Designing a Minibinder for the Glycine Cleavage System H Protein

The target is the H protein of the glycine cleavage system, a small carrier that shuttles reaction intermediates on a lipoyl arm.

Target sequence: MYKVIEGLLYQRSDEWLKVEDDLGIVGITDYAQDKLGDIVYLEEAKVGKVVNKGDTVISIESVKAAADIHSPVSGEIVEVNKEAINNPFIINEDPYEKGWLFKIKIKDKGELKDLMDAKSYSEYRK

The starting design is an 83-residue helical minibinder: NNEAFDDDSDATPDEKFDVAMEILDNAMEMLVEKLGLPDRSSPHFQAVRSFFRDKMRALRDAGEINEESFRAVFREAIALFLA

This is the structural model for those sequences.
Amino acid sequence: MYKVIEGLLYQRSDEWLKVEDDLGIVGITDYAQDKLGDIVYLEEAKVGKVVNKGDTVISIESVKAAADIHSPVSGEIVEVNKEAINNPFIINEDPYEKGWLFKIKIKDKGELKDLMDAKSYSEYRK
Amino acid sequence: NNEAFDDDSDATPDEKFDVAMEILDNAMEMLVEKLGLPDRSSPHFQAVRSFFRDKMRALRDAGEINEESFRAVFREAIALFLA
Repeated sequence: MYKVIEGLLYQRSDEWLKVEDDLGIVGITDYAQDKLGDIVYLEEAKVGKVVNKGDTVISIESVKAAADIHSPVSGEIVEVNKEAINNPFIINEDPYEKGWLFKIKIKDKGELKDLMDAKSYSEYRK
Repeated sequence: NNEAFDDDSDATPDEKFDVAMEILDNAMEMLVEKLGLPDRSSPHFQAVRSFFRDKMRALRDAGEINEESFRAVFREAIALFLA
């Protein structure tokens, strides 16, 4: 069973979103990091870039696969995880805490209704 | 930091080359630590590193280091290291 965190929102493409007021923190799930394998490269998101929900923001490379990371919401990239860029394996070790990828200033909170809660995501990736 | 490979980056070809080597070195050292692969003193580590360096040197000299070319050579080097 893969770990799924209550209180986060999820996409079918295996990103999680933590909402703190107008700020969204984005990462990949425990399922995603396990399926990718050891992560060796994380593309650095561009602070200041405006994205739409579903846009590819960055890519991740592992020893066996690559994945595009899709934004769960429309907004502006405001922070990147420099520690994860410099040491991508922390995404495998701690995908929900230390392994976050980027932060986004959420443009439209109405888009959150399209995301899955932890129960729905767990059922989807059981 | 890998934003040097962006199409609109101000990084010189030499700076792009240096960033590429740093990323590979970090990835290979991580794989040595986590998977027990041959360390930096080994012929295998050095052969893979030399392969990557030679490919990146050619791309640098042609002005062709970008996100796509870097990732293609990087994947190849990682596959060789794991082989």

The target site centres on the strand residues Val40 and Tyr41, with Val63 and Phe89 nearby and an acidic rim that includes Asp38, Glu43, Glu44 and Glu61. The binder meets it with helices 1 and 3 and an N-terminal loop. All structures and binding effects described here are computed, not measured. Each round mutates the best design so far, called the template, and is compared with it.

Round 1. Aspartate 6 to asparagine, glutamate 67 to aspartate and leucine 82 to tryptophan together rank lower. In the template, Asp6 grazes the target's Lys46, Glu67 hydrogen-bonds to the target's Tyr41, and Leu82 rests on the target's Val63. The variant cannot be placed reliably, and no single mutation can be blamed.

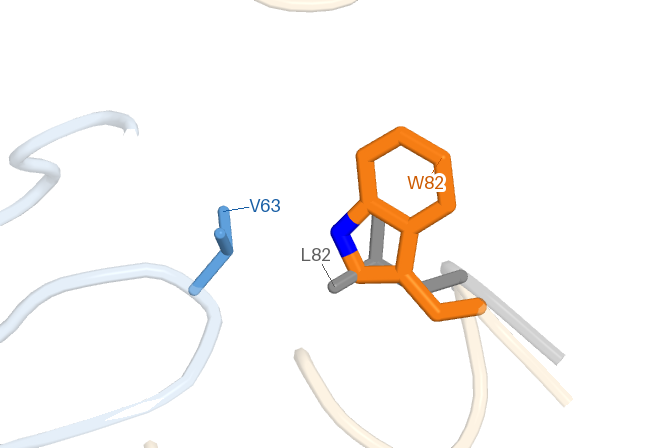
Leucine 82 to tryptophan near the target's Val63, with the variant laid onto the earlier pose (old side chain gray, new orange, target residues blue). Only one of the repeated predictions is pictured each time, with dashes for its possible hydrogen bonds; only those that persist from model to model count as bonds in the text.

Round 2. Alanine 27 to proline is predicted to be neutral. Proline turns a glancing contact with the target's Val40 into packing, and the binder's Arg71 gains a salt bridge to the target's Glu43. Strain in helix 1 may offset these gains, and the template keeps alanine.

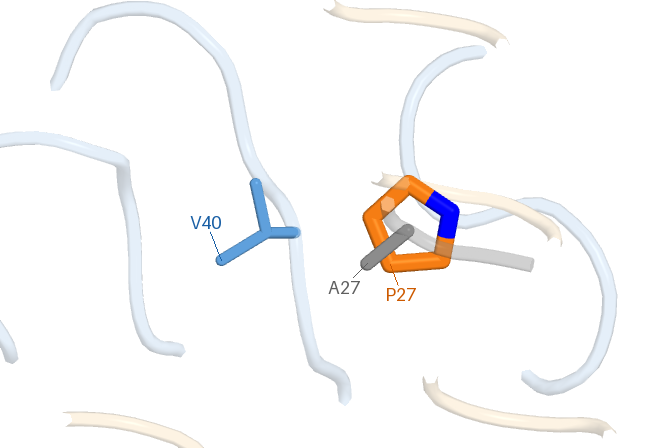
Alanine 27 to proline, with the target's Val40.

Round 3. With lysine 34 to methionine, predicted affinity decreases sharply. This helix 1 lysine lies against the target's Phe89 and forms a salt bridge with its Glu93. Methionine has similar reach but no charge, which may explain why no convincing pose emerges.

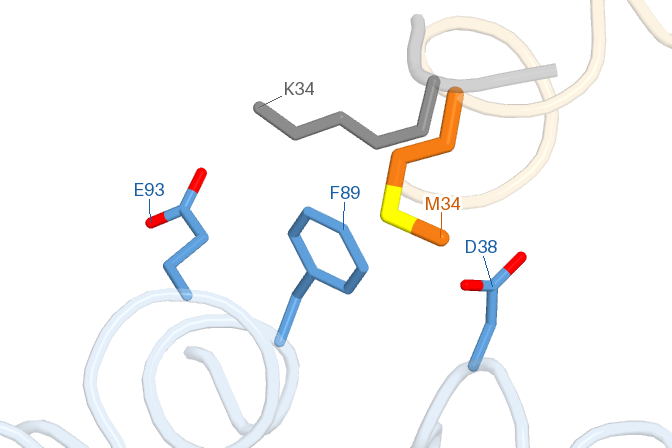
Lysine 34 to methionine, with the target's Asp38, Phe89 and Glu93.

Round 4. Lysine 34 to tyrosine also ranks lower, though less severely. An aromatic ring could in principle pack on the target's Phe89, but the pose is again uncertain. Both uncharged replacements suggest a preference for positive charge, and lysine stays.

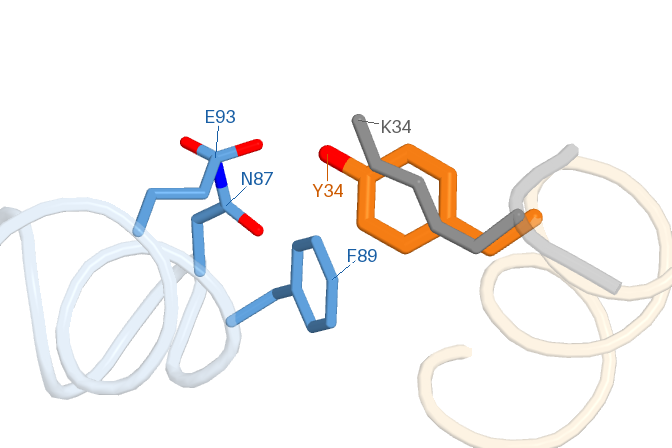
Lysine 34 to tyrosine, with the target's Asn87, Phe89 and Glu93.

Round 5. Isoleucine 78 to proline is predicted to be strongly deleterious. Ile78 has no stable contact with the target to lose, yet the variant finds no dependable pose. Proline lacks a backbone amide hydrogen and probably disrupts helix 3, which carries much of the interface.

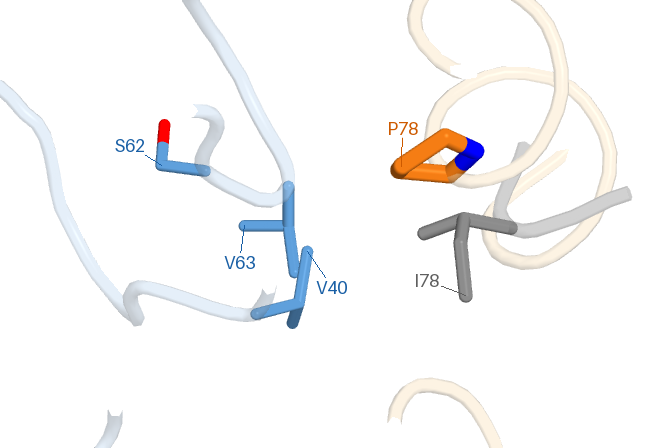
Isoleucine 78 to proline, with the target's Val40, Ser62 and Val63.

Round 6. Methionine 30 to tryptophan leaves the ranking essentially unchanged. The larger helix 1 side chain retains the target's Phe89 and trades its Val40 for Asp38. The binder's Lys34 also shifts to Asp38, leaving Phe89 and Glu93, so that particular salt bridge seems dispensable. The template keeps methionine.

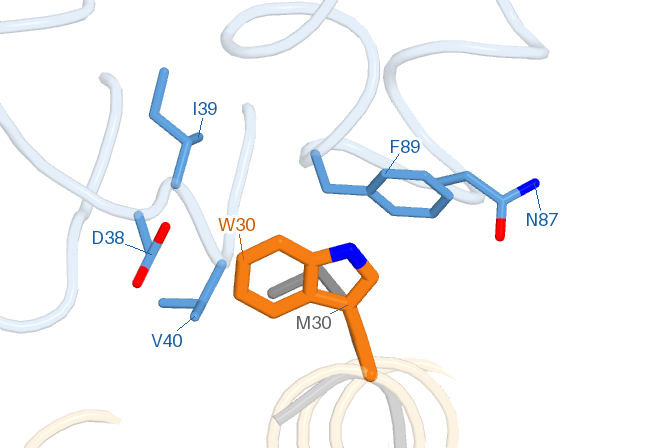
Methionine 30 to tryptophan, with the target's Asp38, Val40 and Phe89.

Round 7. Lysine 34 to arginine is predicted to be beneficial. Arginine still packs on the target's Phe89 but pairs with its Asp38 instead of Glu93. The broad, charged guanidinium group plausibly suits a spot between a carboxylate and an aromatic ring. This variant becomes the template.

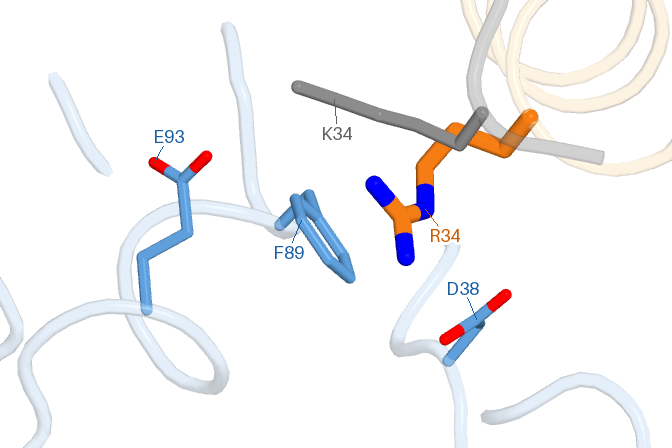
Lysine 34 to arginine, with the target's Asp38, Phe89 and Glu93.

Round 8. Combining asparagine 26 to alanine, methionine 30 to phenylalanine and glutamate 67 to tryptophan is predicted to destabilize the complex severely. The original residues respectively brush the target's Asn86, pack on its Phe89 and hydrogen-bond to its Tyr41. The added rings may crowd the interface, but without a trustworthy pose the cause remains open.

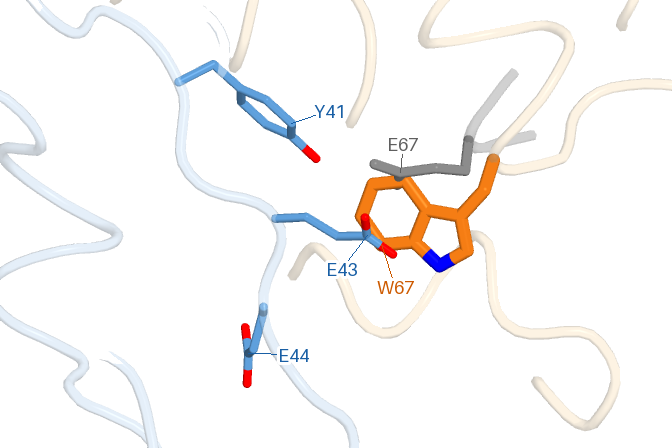
Glutamate 67 to tryptophan, with the target's Tyr41, Glu43 and Glu44.

Round 9. Asparagine 1 to serine ranks higher. At the tip of the binder's loop, asparagine only skims the target's Glu44, Lys82 and Asn86. Serine makes a hydrogen bond to Glu44, which may help fasten the chain end, and is carried forward.

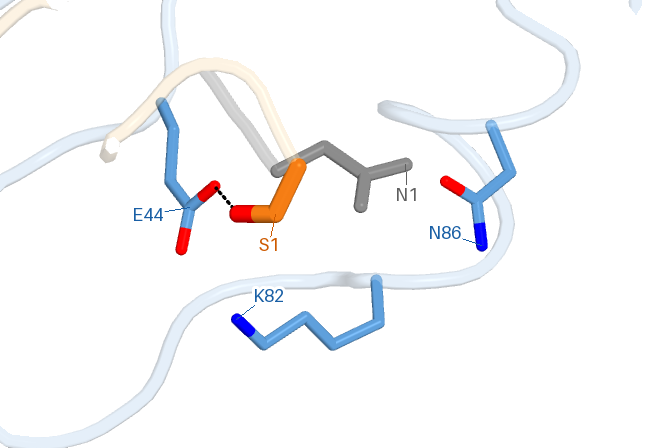
Asparagine 1 to serine, with the target's Glu44, Lys82 and Asn86.

Round 10. Arginine 34 to glutamine, phenylalanine 74 to histidine and leucine 82 to isoleucine jointly rank far lower. The set removes the charge that pairs with the target's Asp38, puts a polar ring where phenylalanine covers its Val40 and Tyr41, and reshapes the side chain facing its Val63. The binding mode is unresolved, and the effects cannot be separated.

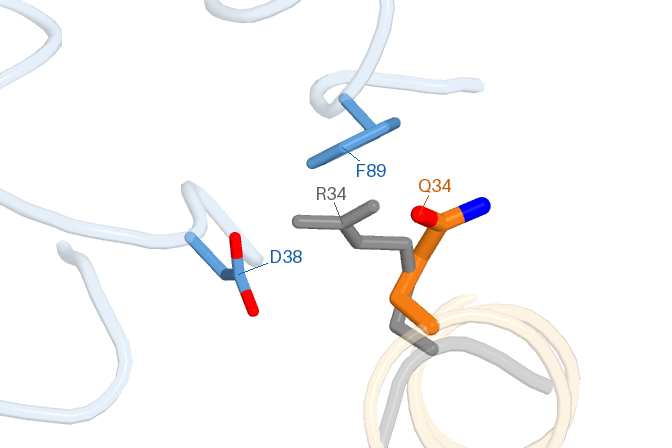
Arginine 34 to glutamine, with the target's Asp38 and Phe89.

Round 11. Glutamate 67 to lysine is predicted to be deleterious. On helix 3, lysine replaces a like-charge approach to the target's Glu43 with a salt bridge, but gives up packing on that residue and the hydrogen bond to the target's Tyr41. In this template, the losses apparently outweigh the better charge match.

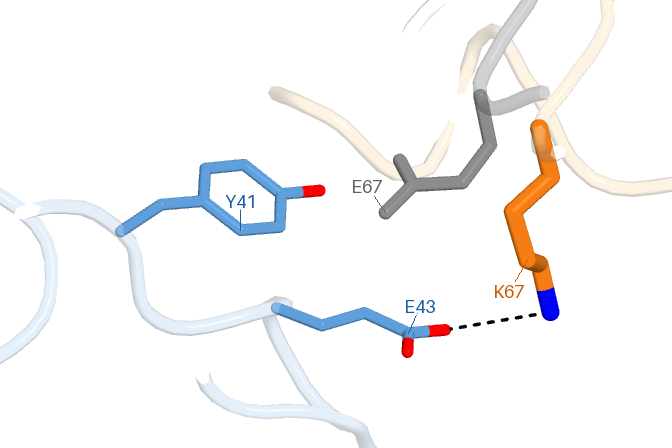
Glutamate 67 to lysine, with the target's Tyr41 and Glu43.

Round 12. Phenylalanine 70 to valine causes a large decrease in predicted affinity. Valine is too short to reach from helix 3 to the target's Tyr41, and the binder's Asn2 also stops packing on that ring. A new hydrogen bond from the binder's Asn26 to the target's Asn86 backbone does not appear to compensate.

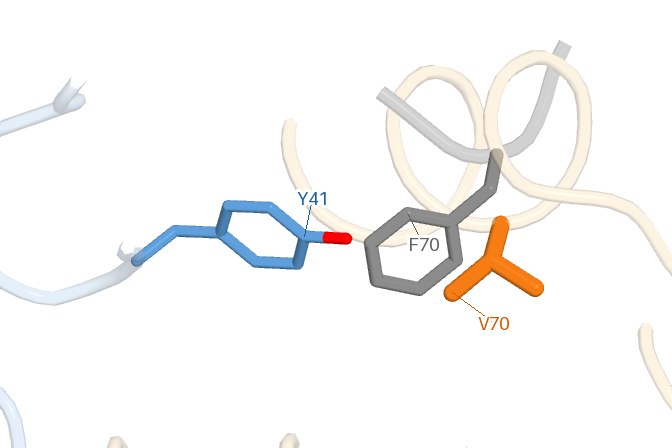
Phenylalanine 70 to valine, with the target's Tyr41.

Round 13. A variant carrying asparagine 2 to methionine, glutamate 67 to lysine and arginine 71 to leucine ranks much lower. Met2 still packs on the target's Tyr41 but loses the hydrogen bonds to that residue and to the backbone of Leu42 and Glu44. Lys67 pairs with the target's Glu43, while Leu71 gives up Tyr41 packing and the salt bridge to the target's Glu61. The combined loss of polar anchors is a likely cause.

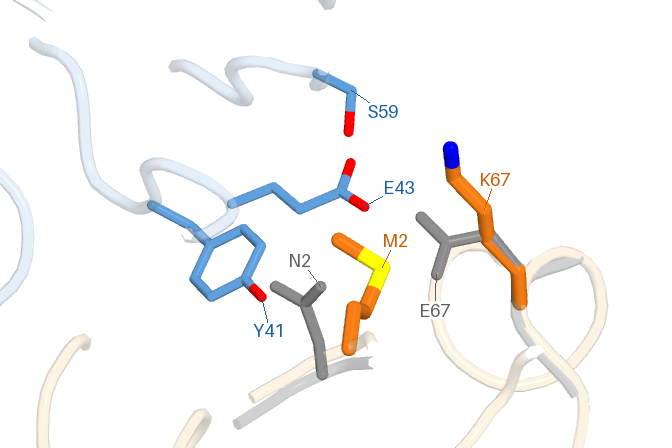
Asparagine 2 to methionine and glutamate 67 to lysine, with the target's Tyr41, Glu43 and Ser59 and the old binder laid onto the new pose.

Round 14. Leucine 35 to glutamine makes no appreciable difference to predicted affinity. This helix 1 position goes from grazing the target's Asp38 to hydrogen-bonding with it, and the binder's Asn26 reaches the target's Asn86 backbone. Meanwhile, helix 3 loses some packing on the target's Tyr41 and Glu43. The changes seem to cancel, and leucine stays.

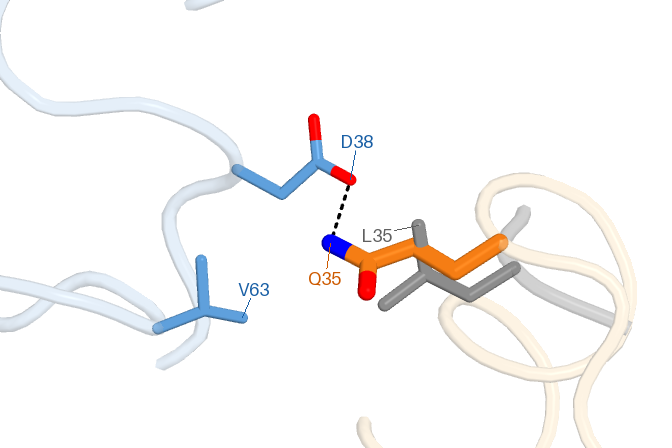
Leucine 35 to glutamine, with the target's Asp38 and Val63.

Round 15. Methionine 30 to valine is predicted to destabilize the complex greatly. Valine keeps the target's Phe89 but loses its Val40. Tryptophan loses Val40 too without penalty, so the likelier problem is that valine is too small to fill this space, or that its branched shape suits the helix poorly.

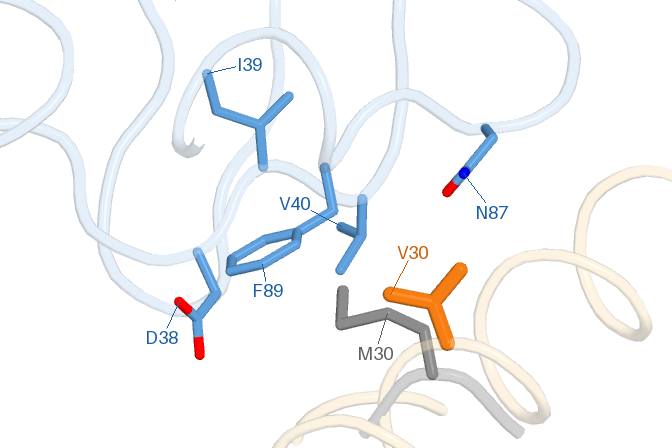
Methionine 30 to valine, with the target's Asp38, Val40 and Phe89.

Round 16. With phenylalanine 74 to leucine, predicted affinity increases. Leucine holds the target's Tyr41 while releasing its Val40, and the binder's Asn2 loses its hydrogen bond to Tyr41. However, the binder's Glu67 now packs on Tyr41, and its Ile78 on the target's Val63. The smaller side chain may let helix 3 settle more closely, and it joins the template.

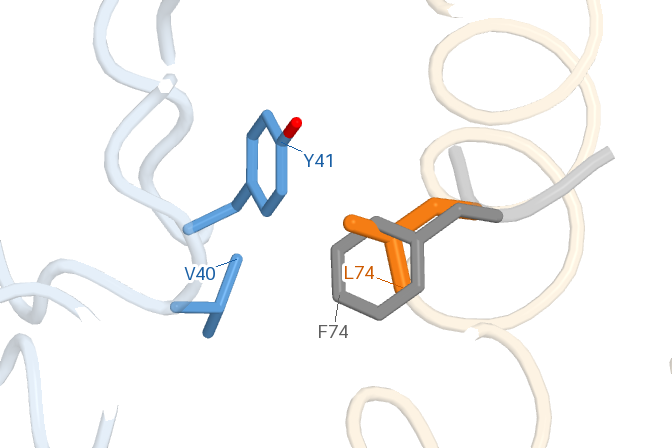
Phenylalanine 74 to leucine, with the target's Val40 and Tyr41.

Round 17. Glutamate 3 to leucine, arginine 57 to glutamate and glutamate 67 to lysine are together predicted to stabilize the complex. Leu3 gives up a salt bridge to the target's Lys82 and a backbone hydrogen bond to its Glu44, but removes a like-charge approach and packs on Glu44 and Lys46. Position 57, on helix 2, has no lasting target contact before or after. Lys67 leaves the target's Tyr41 and forms a salt bridge with its Glu43, and the binder's Met30 gains packing on the target's Asp38. Reduced repulsion may help, but Lys67 alone ranks lower in round 11, so the credit belongs to the set. All three are carried forward.

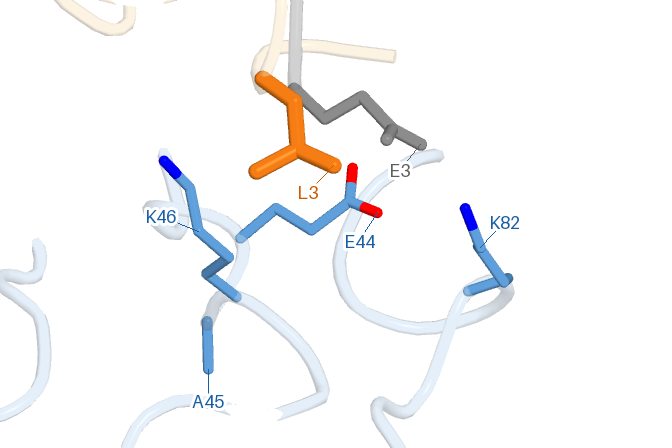
Glutamate 3 to leucine, with the target's Glu44, Lys46 and Lys82.

Round 18. Phenylalanine 5 to leucine ranks lower. Phe5 has only a marginal contact with the target's Tyr41, yet without it the binder's Asn2 loses its Tyr41 packing and its hydrogen bonds to the backbone of the target's Leu42 and Glu44. The binder's Leu31 and Arg71 gain contacts with the target's Val40 and Ser59, respectively. Phe5 probably helps position the loop, and is retained.

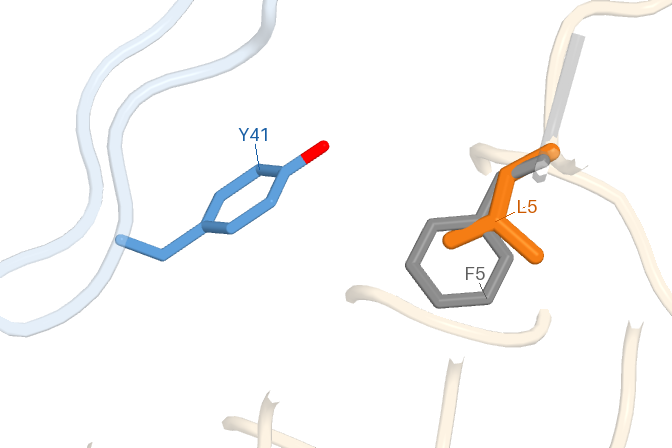
Phenylalanine 5 to leucine, with the target's Tyr41.

Round 19. Phenylalanine 81 to tyrosine is predicted to be deleterious. Neither residue makes a persistent target contact from this helix 3 position. The binder's Leu31 gains packing on the target's Val40, while its Met30 loses the target's Asp38. These small shifts do not explain the result.

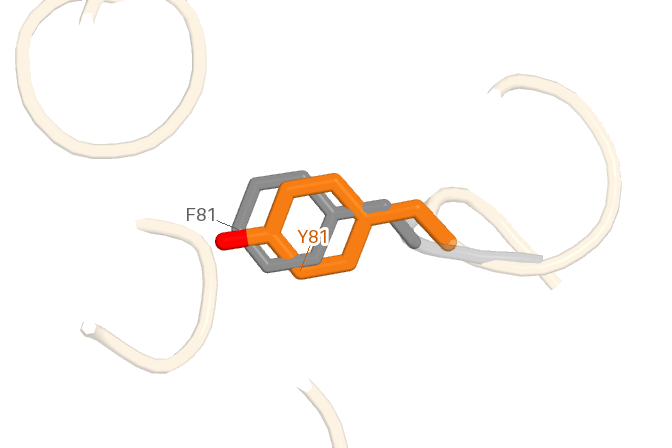
Phenylalanine 81 to tyrosine, with no target residue close enough to be drawn.

The best design is the template from round 17, which ranks far higher than the start and has a confidently modelled interface. Its mutations leave Ser1, Leu3, Arg34, Glu57, Lys67 and Leu74.

Final sequence: SNLAFDDDSDATPDEKFDVAMEILDNAMEMLVERLGLPDRSSPHFQAVRSFFRDKMEALRDAGEINKESFRAVLREAIALFLA

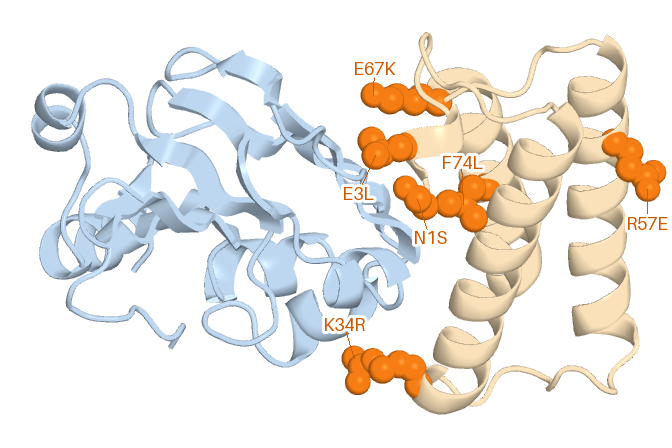
The final complex, with the target pale blue, the binder pale orange and side chains that differ from the start as orange spheres.

The predictions favor a binder that surrounds the target's Tyr41 with nonpolar side chains: Ile23, a large ring at position 70, and leucine rather than phenylalanine at 74. The binder's Leu31, Ile78 and Leu82 cover the target's Val63. Beside the target's Phe89, position 30 is best served by methionine or tryptophan, and position 34 by a positive charge, preferably arginine paired with the target's Asp38.

Along the acidic rim, the favored design sets Arg71 and Arg75 against the target's Glu61, while Lys67 opposite its Glu43 is favored only in combination with Leu3 and Glu57. In the binder's loop, Ser1 and Asn2 supply hydrogen bonds, Phe5 seems to support them, and Asp6 and Asp8 pair with the target's Lys46. The predictions argue against valine at 30 or 70, an uncharged residue at 34, proline at 78, leucine at 5 and tyrosine at 81.